# Tuning an antibody Fv against a heavy metal transport/detoxification protein

Target, a heavy metal transport/detoxification protein: MLKKLIEIEGMNCNNCIKKVEDALYGLPEVENVEVNLADKNAKVTLNEEVDDLLIADVVNAAGHYKVKDVTEIS

Starting Fv: VH: EVQLVQSGAEVKKPGESLKISCKGSGYDGGISGDAWVRQMPGKGLEWMGMIYHDVSHARYSPSFQGQVTISADKSITTAYLQWSSLKASDTAMYYCARNEFPLKHQISYWGQGTLVTVSS VL: DIVMTQTPLSSPVTLGQPASISCRSSQSLLDSRGQNELSWLQQRPGQPPRLLIYKASNRESGVPDRFSGSGAGTDFTLKISRVEAEDVGVYYCMQERHLPVTFGGGTKVEIK

Here is the predicted structure of the unmutated complex.
């Protein structure tokens, strides 16, 4: 299992959590998503490698969000 | 409303190359994931692989890895399935199928199919 | 690869009578949110596949309520409460829990 940290601007409300979760869970490689509104990030657990650009595009398309960075954290 | 329109039927000989297309129209909710599905005459459905238009990275079923090339052109919302050298066993109906993130998480839209006939 | 085993192979049915189709997966289709990544498709003669049911039990828009899906984990069922002439075709289960996407072998529903 791979874990990635997604740093996200524009998450301003509780509806943002569901939107980001739903978007990321649309990727078949995603096992788990943890969105942290206060820290402005999401942690995604993957069963296979996924391009950082695809992850960013998925989150950006979910709303008025801008992904600042995607990094592997374990 | 998403509509998938595939290129027309093809009659080819073994050894020839072929590229068929699937063009989407209607709802454009962002990121499109297009799959190609084979149905051999009188048989069931086989997922060949898929591509996300945004990143142009294809994923293949192990059974089709190295046998075909899946590609896309985001500027015209079109996905492609390509053979460098057709075999008679490639005779089948080929469907494209699409999900549209973030609203659709599963394959929801199907093209009309492209019949490919490969014979001597 | 997840193997999808579908029964029966053929289901001849009298008009107005129910039909039931079973699909069993070699691995659980349940994701971490509790969603079962199982869809049911209908393929009428000479037509492309059509999505009927997604996430095991949700009807796609425009699908009649005589179609219902149930099950979880590894065992799933599609039911047609009263078969109509337009329901003739082949039905497939499809899993999207893990790549590659795999399908059941199909069940042909036909009028007796």
């Amino acid at each position: 299992m791979l874990k990635k940290l997604i740093e996200i601007e524009g998450m301003n409300c509780n509806n943002c959590i569901k939107k980001v979760e739903d978007a990321l869970y649309g990727l078949p490689e995603v096992e788990n998503v943890e969105v942290n509104l206060a820290d402005k990030n999401a942690k995604v657990t993957l069963n296979e490698e996924v391009d950082d650009l695809l992850i960013a595009d998925v989150v950006n398309a979910a709303g008025h969000y801008k992904v600042k960075d995607v990094t592997e954290i374990s | 409303e998403v509509q998938l329109v595939q290129s027309g039927a093809e009659v080819k000989k073994p050894g020839e190359s072929l590229k068929i297309s699937c063009k989407g129209s209607g709802y454009d909710g962002g990121i499109s994931g297009d799959a190609w599905v084979r149905q051999m005459p009188g048989k069931g459905l086989e997922w060949m692989g898929m591509i996300y238009h945004d990143v142009s990275h294809a994923r293949y079923s192990p059974s089709f890895q190295g046998q075909v090339t899946i590609s896309a052109d985001k500027s015209i919302t079109t996905a492609y399935l390509q053979w460098s050298s057709l075999k008679a066993s490639d005779t089948a109906m080929y469907y494209c199928a699409r999900n549209e993130f973030p609203l659709k998480h599963q394959i929801s839209y199907w093209g009309q199919g492209t019949l490919v006939t490969v014979s001597s | 690869d997840i193997v999808m085993t579908q029964t029966p192979l053929s289901s001849p049915v009298t008009l107005g009578q129910p039909a039931s189709i079973s699909c069993r997966s070699s691995q659980s289709l349940l994701d971490s949110r509790g969603q079962n990544e199982l869809s049911w498709l209908q393929q009428r003669p000479g037509q492309p596949p059509r999505l009927l049911i997604y996430k095991a039990s949700n009807r796609e828009s425009g699908v009649p309520d005589r179609f219902s899906g149930s099950g979880a984990g590894t065992d799933f069922t599609l039911k047609i409460s009263r078969v109509e002439a337009e329901d003739v075709g082949v039905y497939y289960c499809m899993q999207e829990r893990h790549l590659p996407v795999t399908f059941g072998g199909g069940t042909k529903v036909e009028i007796k």

The target site combined a largely nonpolar patch (A23, Y25, G26, L27, P28, L54, V58, A61) with acidic residues (D22, E29, E31, D51, D57). Below, antibody residues carry VH or VL, and residues without a chain label belong to the target. Numbering is sequential within each chain. All structures and effects on binding were computed, not measured. Each trial began from the parent, the best design up to that point.

## Trial 1: VH R59E and VL L99K

VH R59 formed a salt bridge with target E29, and VL L99 rested on P28. Predicted binding deteriorated versus the parent. The variant could not be placed reliably, but a glutamate facing E29 probably turned attraction into repulsion, and lysine may have suited P28 poorly.

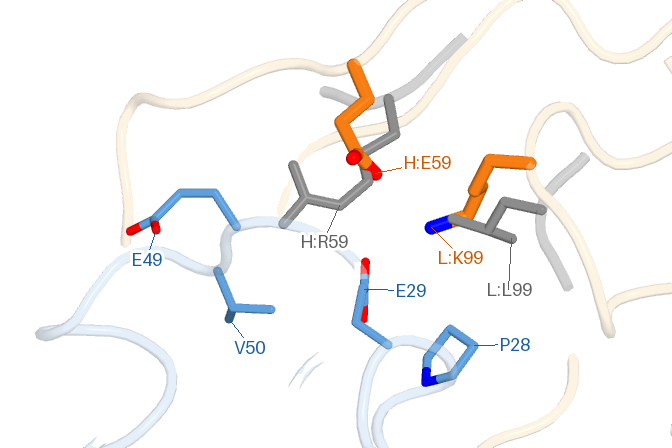
VH R59E and VL L99K near target P28, E29, E49 and V50, with old side chains gray, new ones orange and target residues blue. Each close-up shows one of several predicted models, with close polar atoms joined by dashes; the description keeps to bonds found in a majority of the models.

## Trial 2: VH Y52V, H57N and H105R

VH Y52 lay against L27 and L54, while VH H57 grazed D51. VH H105 touched D22 and G26 and hydrogen-bonded to the D22 backbone. The variant's computed affinity was lower than the parent's. Its pose was uncertain, though shrinking the tyrosine may have sacrificed hydrophobic packing.

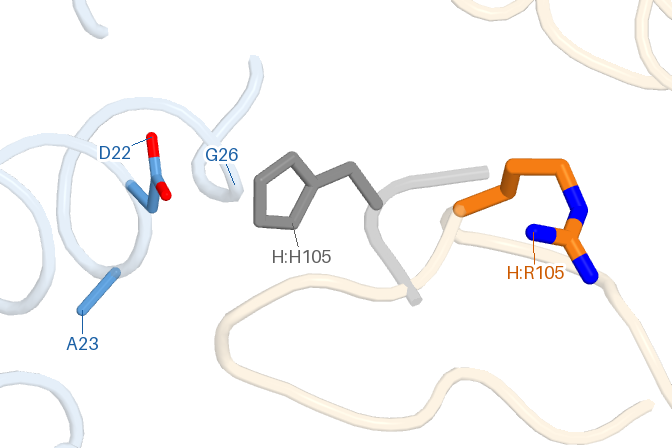
VH H105R near target D22, A23 and G26.

## Trial 3: VH I31V and H105E

VH I31 contacted D57, V58 and A61, and VH H105 sat against D22 and G26. With these changes, predicted binding improved greatly, and both were kept.

VH V31 retained D57 and V58, while VH E105 kept G26 but lost the backbone hydrogen bond. VH F101 gained packing against V58, and VL S32 against Y25. The Fv perhaps seated better, although neither change can be credited alone.

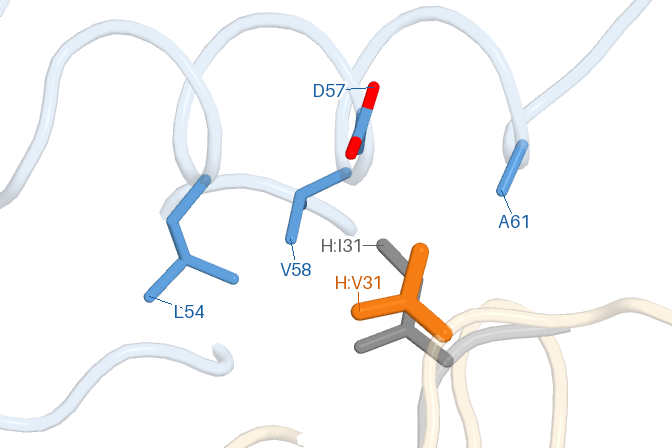
VH I31V near target L54, D57, V58 and A61.

## Trial 4: VH E105K and VL L99I

VH E105 touched G26, and VL L99 touched P28. With these changes modelled, the target was engaged far worse than by the parent. VL I99 still met P28 and VL H98 gained a hydrogen bond to N47, but VH K105 made no lasting contact and VL S32 stopped packing against Y25. Those losses plausibly outweighed any attraction between lysine and the acidic surface.

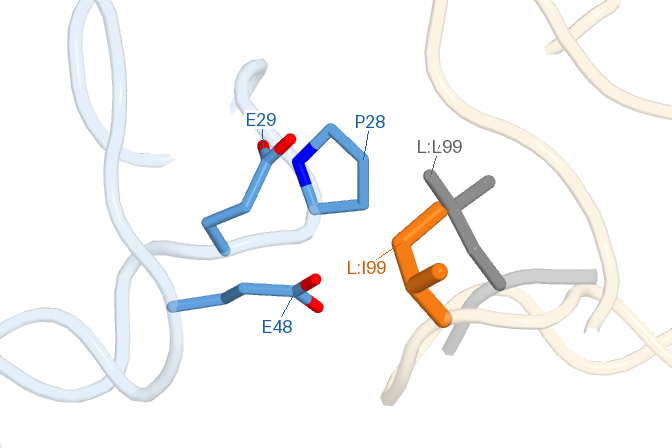
VL L99I near target P28, E29 and E48.

## Trial 5: VH P102N and VL R33G

VH P102 rested on A61, while VL R33 formed a salt bridge with D22 and lay against Y25. The predicted effect was much weaker binding. The pose shifted, leaving VH N102 brushing D22 and Y25 and VL G33 without a stable contact. Losing both the salt bridge and proline's rigidity may have loosened the fit.

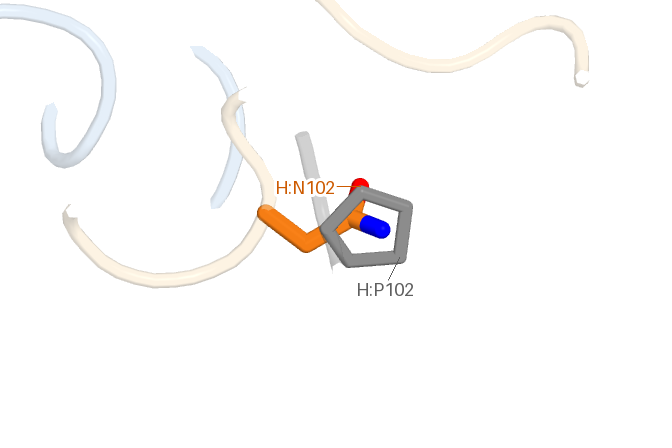
VH P102N, with the parent overlaid on the variant's pose and no target residue close enough to draw.

## Trial 6: VH D28Q and VL H98Y

VH D28 had no consistent contact, and VL H98 skimmed P28, E31 and N47. When the changes were applied, computed binding went up, making this the parent. The new residues' contacts were unchanged and do not explain the gain.

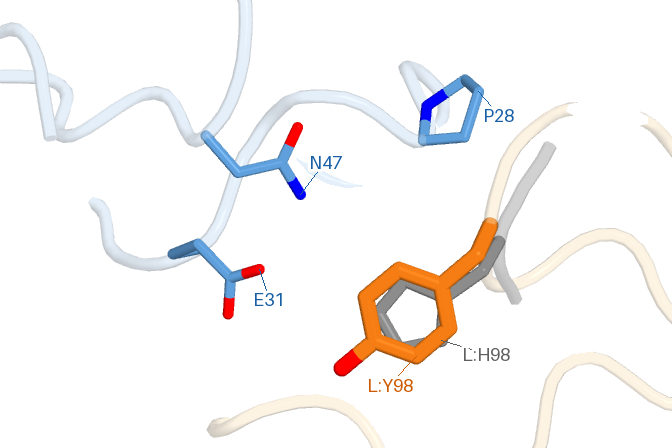
VL H98Y near target P28, E31 and N47.

## Trial 7: VH F101I, VH L103V and VL V101F

VH F101 covered G26, L27 and V58, whereas VH L103 and VL V101 made no lasting contact. Predicted binding improved over the parent, and all three changes were carried forward.

VH I101 added A23, VL F101 reached P28, and VH V103 remained unengaged. VH Y52 also gained P28, VH P102 gained A23, and VL Y98 hydrogen-bonded to E31. Fuller coverage of the nonpolar patch likely helped.

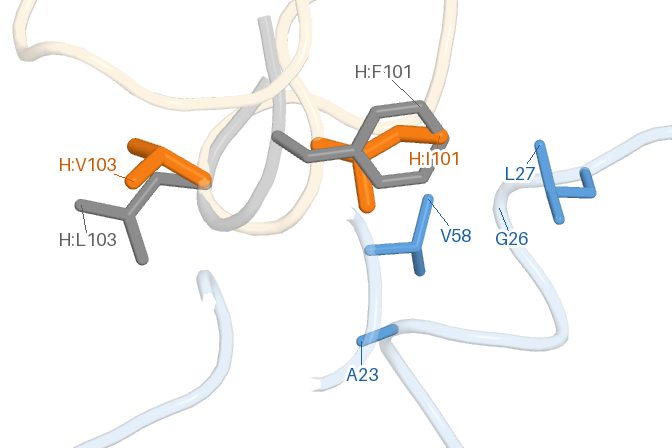
VH F101I and L103V near target A23, G26, L27 and V58.

## Trial 8: VH G30E, H57Q and S108Q

VH G30 grazed A61, VH H57 now hydrogen-bonded to D51, and VH S108 had no stable contact. Modelled affinity was far lower than the parent's. VH E30 still grazed A61, neither glutamine engaged the target, and VH I101 lost L27. Extra negative charge near an acidic surface may have contributed.

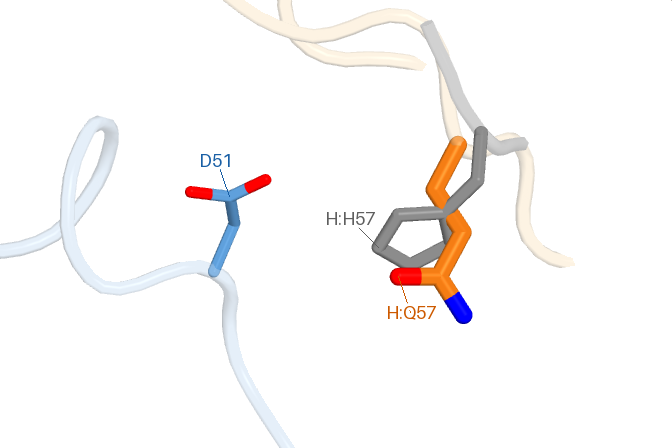
VH H57Q near target D51.

## Trial 9: VH Y52R, VH R59Y and VL R33E

VH Y52 contacted L27, P28 and L54 and hydrogen-bonded to the G26 backbone. VH R59 paired with E29, and VL R33 with D22. With these changes, predicted binding weakened sharply. No dependable pose emerged, plausibly because aromatic packing and both salt bridges were disrupted together.

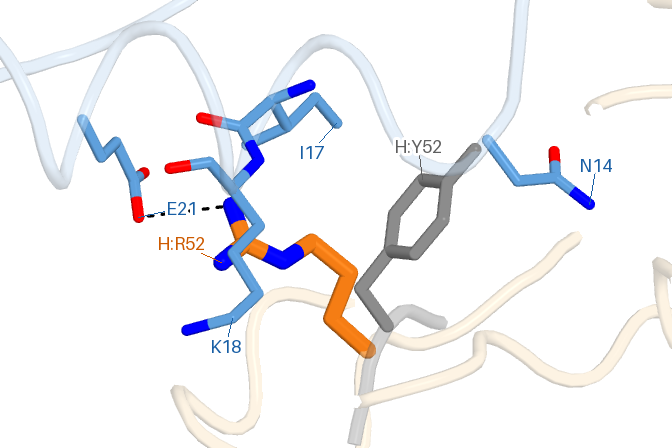
VH Y52R near target N14, I17, K18 and E21, with the parent overlaid on the variant's pose.

## Trial 10: VH I101Q and P102I

VH I101 nestled among A23, G26, L27 and V58, and VH P102 met A23 and A61. With the changes in place, predicted engagement was far worse than the parent's. VH Q101 lost its grip, VH I102 met D22 instead, and contacts rearranged elsewhere. A polar amide probably suited the nonpolar patch poorly, though replacing proline may also have reshaped the loop.

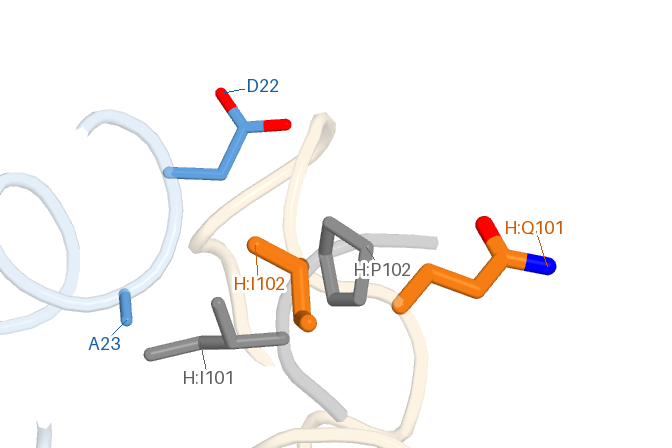
VH I101Q and P102I near target D22 and A23, with the parent overlaid on the variant's pose.

## Trial 11: VH V31F and R59Y

VH V31 sat against D57 and V58, and VH R59 paired with E29. The expected effect was much weaker binding. The placement was unreliable, so crowding by phenylalanine and loss of the salt bridge remain only possible causes.

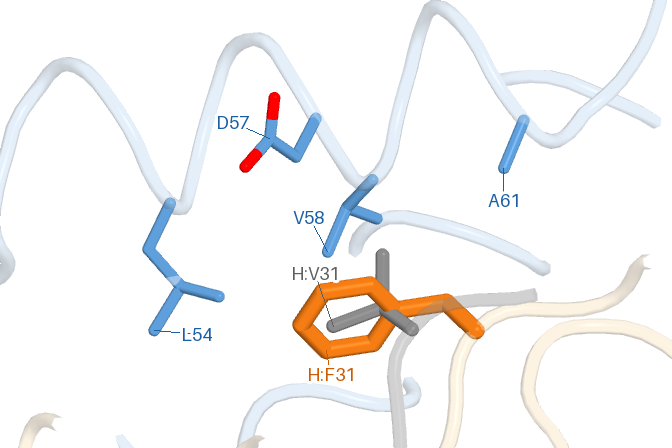
VH V31F near target L54, D57, V58 and A61.

## Trial 12: VH D54Q, H57E and P102L

VH D54 lay against the like-charged D57, VH H57 hydrogen-bonded to D51, and VH P102 touched A23 and A61. Once the changes were applied, computed binding went down. VH Q54 only brushed L54 and D57, VH E57 lost D51, and VH L102 added A62. Repulsion between VH E57 and target D51 may have outweighed any benefit.

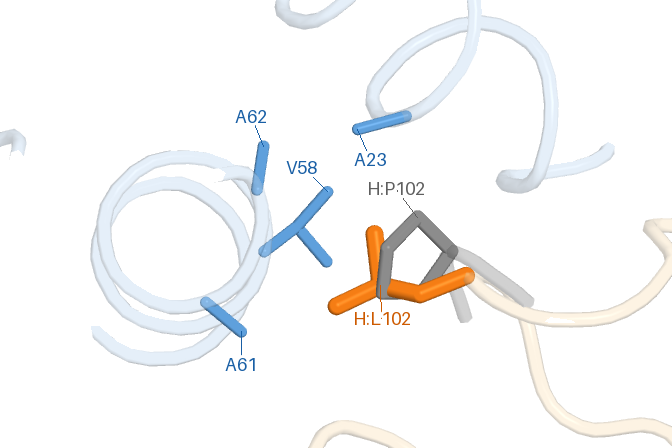
VH P102L near target A23, V58, A61 and A62.

## Trial 13: VH G30K and VL L99Y

VH G30 skimmed A61, and VL L99 contacted P28 and E29. Predicted binding held about steady, and the parent was retained. VH K30 found no stable partner, while VL Y99 kept both contacts. VL R97 gained a hydrogen bond to the P28 backbone, perhaps offsetting the loss of VH Y52's packing against P28 and VL Y98's bond to E31.

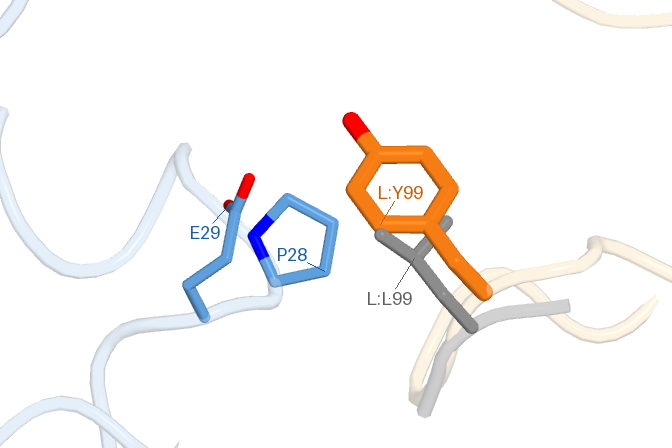
VL L99Y near target P28 and E29.

## Trial 14: VH Y52D and VL R33Y

VH Y52 covered L27, P28 and L54, and VL R33 engaged D22 and Y25. Computed affinity was far below the parent's, with no trustworthy pose. Placing a charge against leucines while removing a salt bridge was probably costly.

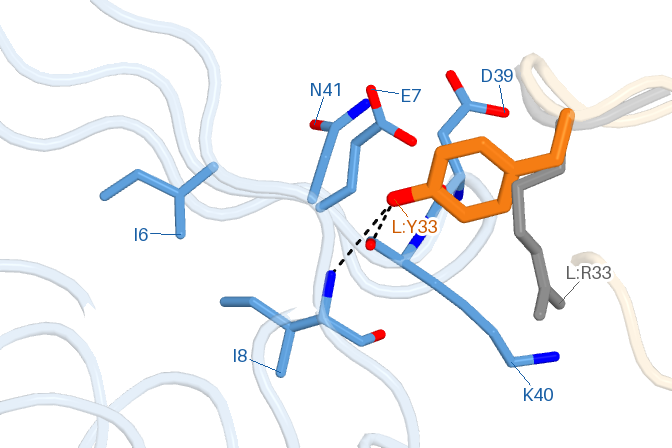
VL R33Y near target I6, E7, I8, D39, K40 and N41, with the parent overlaid on the variant's pose.

## Trial 15: VH Y52W and H57Q

VH Y52 hydrogen-bonded to the G26 backbone and covered L27, P28 and L54, while VH H57 bonded to D51. With these changes, predicted binding improved, and both were kept.

VH W52 lay against L27 and L54, and VH Q57 merely grazed D51. Both hydrogen bonds disappeared, VH P102 lost A23, and VL L99 lost E29. The contacts do not explain the gain, though the larger ring may have buried the leucines better.

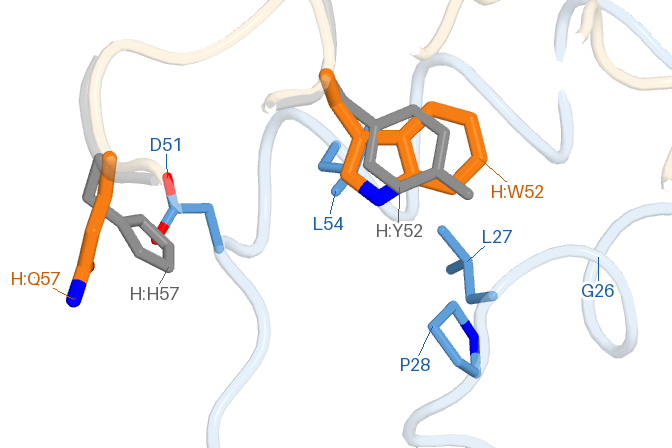
VH Y52W and H57Q near target G26, L27, P28, D51 and L54.

## Trial 16: VH V31M and VL Y98F

VH V31 touched D57 and V58, and VL Y98 hydrogen-bonded to E31. With these changes modelled, the target was engaged far worse than by the parent. VH M31 added L54, but VH I101 lost L27 and VH V55 lost D51. VL F98, lacking the hydroxyl, only skimmed E31 and N47. Extra bulk and the missing bond may both have mattered.

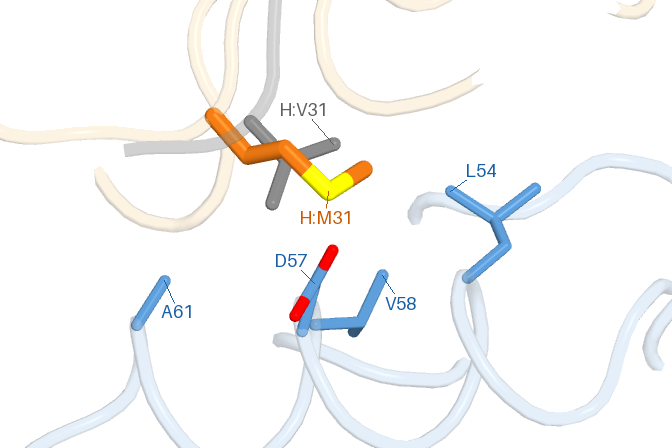
VH V31M near target L54, D57, V58 and A61.

## Trial 17: VH V55G, VH R59K and VL R33A

VH V55 rested on D51 and L54, VH R59 paired with E29, and VL R33 engaged D22 and Y25. The predicted effect was much weaker binding, and the pose was unresolved. Lysine preserved one positive charge, but glycine and alanine presumably gave up packing and the D22 salt bridge.

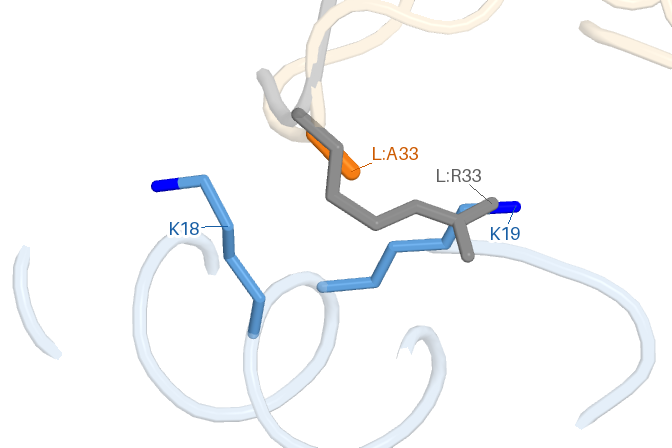
VL R33A near target K18 and K19, with the parent overlaid on the variant's pose.

## The final design and what the target wants

The best design came from trial 15 and was predicted to bind far better than the start. It carried VH D28Q, I31V, Y52W, H57Q, F101I, L103V and H105E, with VL H98Y and V101F.

Final Fv: VH: EVQLVQSGAEVKKPGESLKISCKGSGYQGGVSGDAWVRQMPGKGLEWMGMIWHDVSQARYSPSFQGQVTISADKSITTAYLQWSSLKASDTAMYYCARNEIPVKEQISYWGQGTLVTVSS VL: DIVMTQTPLSSPVTLGQPASISCRSSQSLLDSRGQNELSWLQQRPGQPPRLLIYKASNRESGVPDRFSGSGAGTDFTLKISRVEAEDVGVYYCMQERYLPFTFGGGTKVEIK

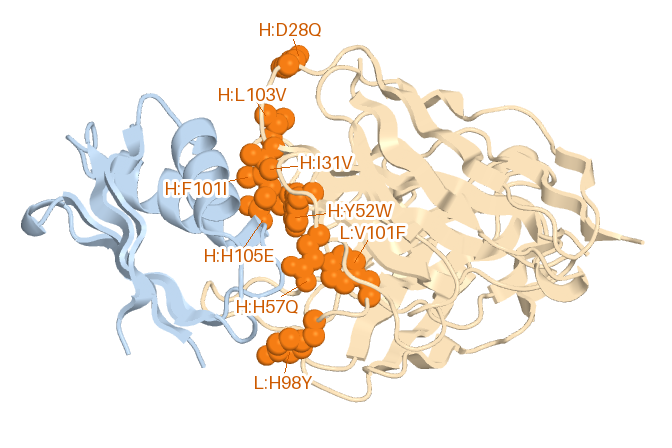
The final complex, with the target pale blue, the Fv pale orange and side chains that differ from the start as orange spheres.

The predictions favored a closely fitted hydrophobic center: compact valine at VH 31 against D57 and V58, a large aromatic at VH 52 over L27 and L54, and isoleucine at VH 101 among A23, G26, L27 and V58. VH P102 met A61, while VL L99 and VL F101 covered P28.

Around that center, they favored partners for the target's acids: VH R59 for E29, VL R33 for D22, and VL R97 (never varied) and VL Y98 for E31. Charge alone was a poor guide, since the best design kept VH E105 near D22 and VH D54 near D57.

They argued against replacing VH R59, VH P102 or VL R33, enlarging VH 31, removing the aromatic at VH 52, making VH 101 polar, or making VH 105 positive. Every trial combined changes, so each of these preferences remains an inference.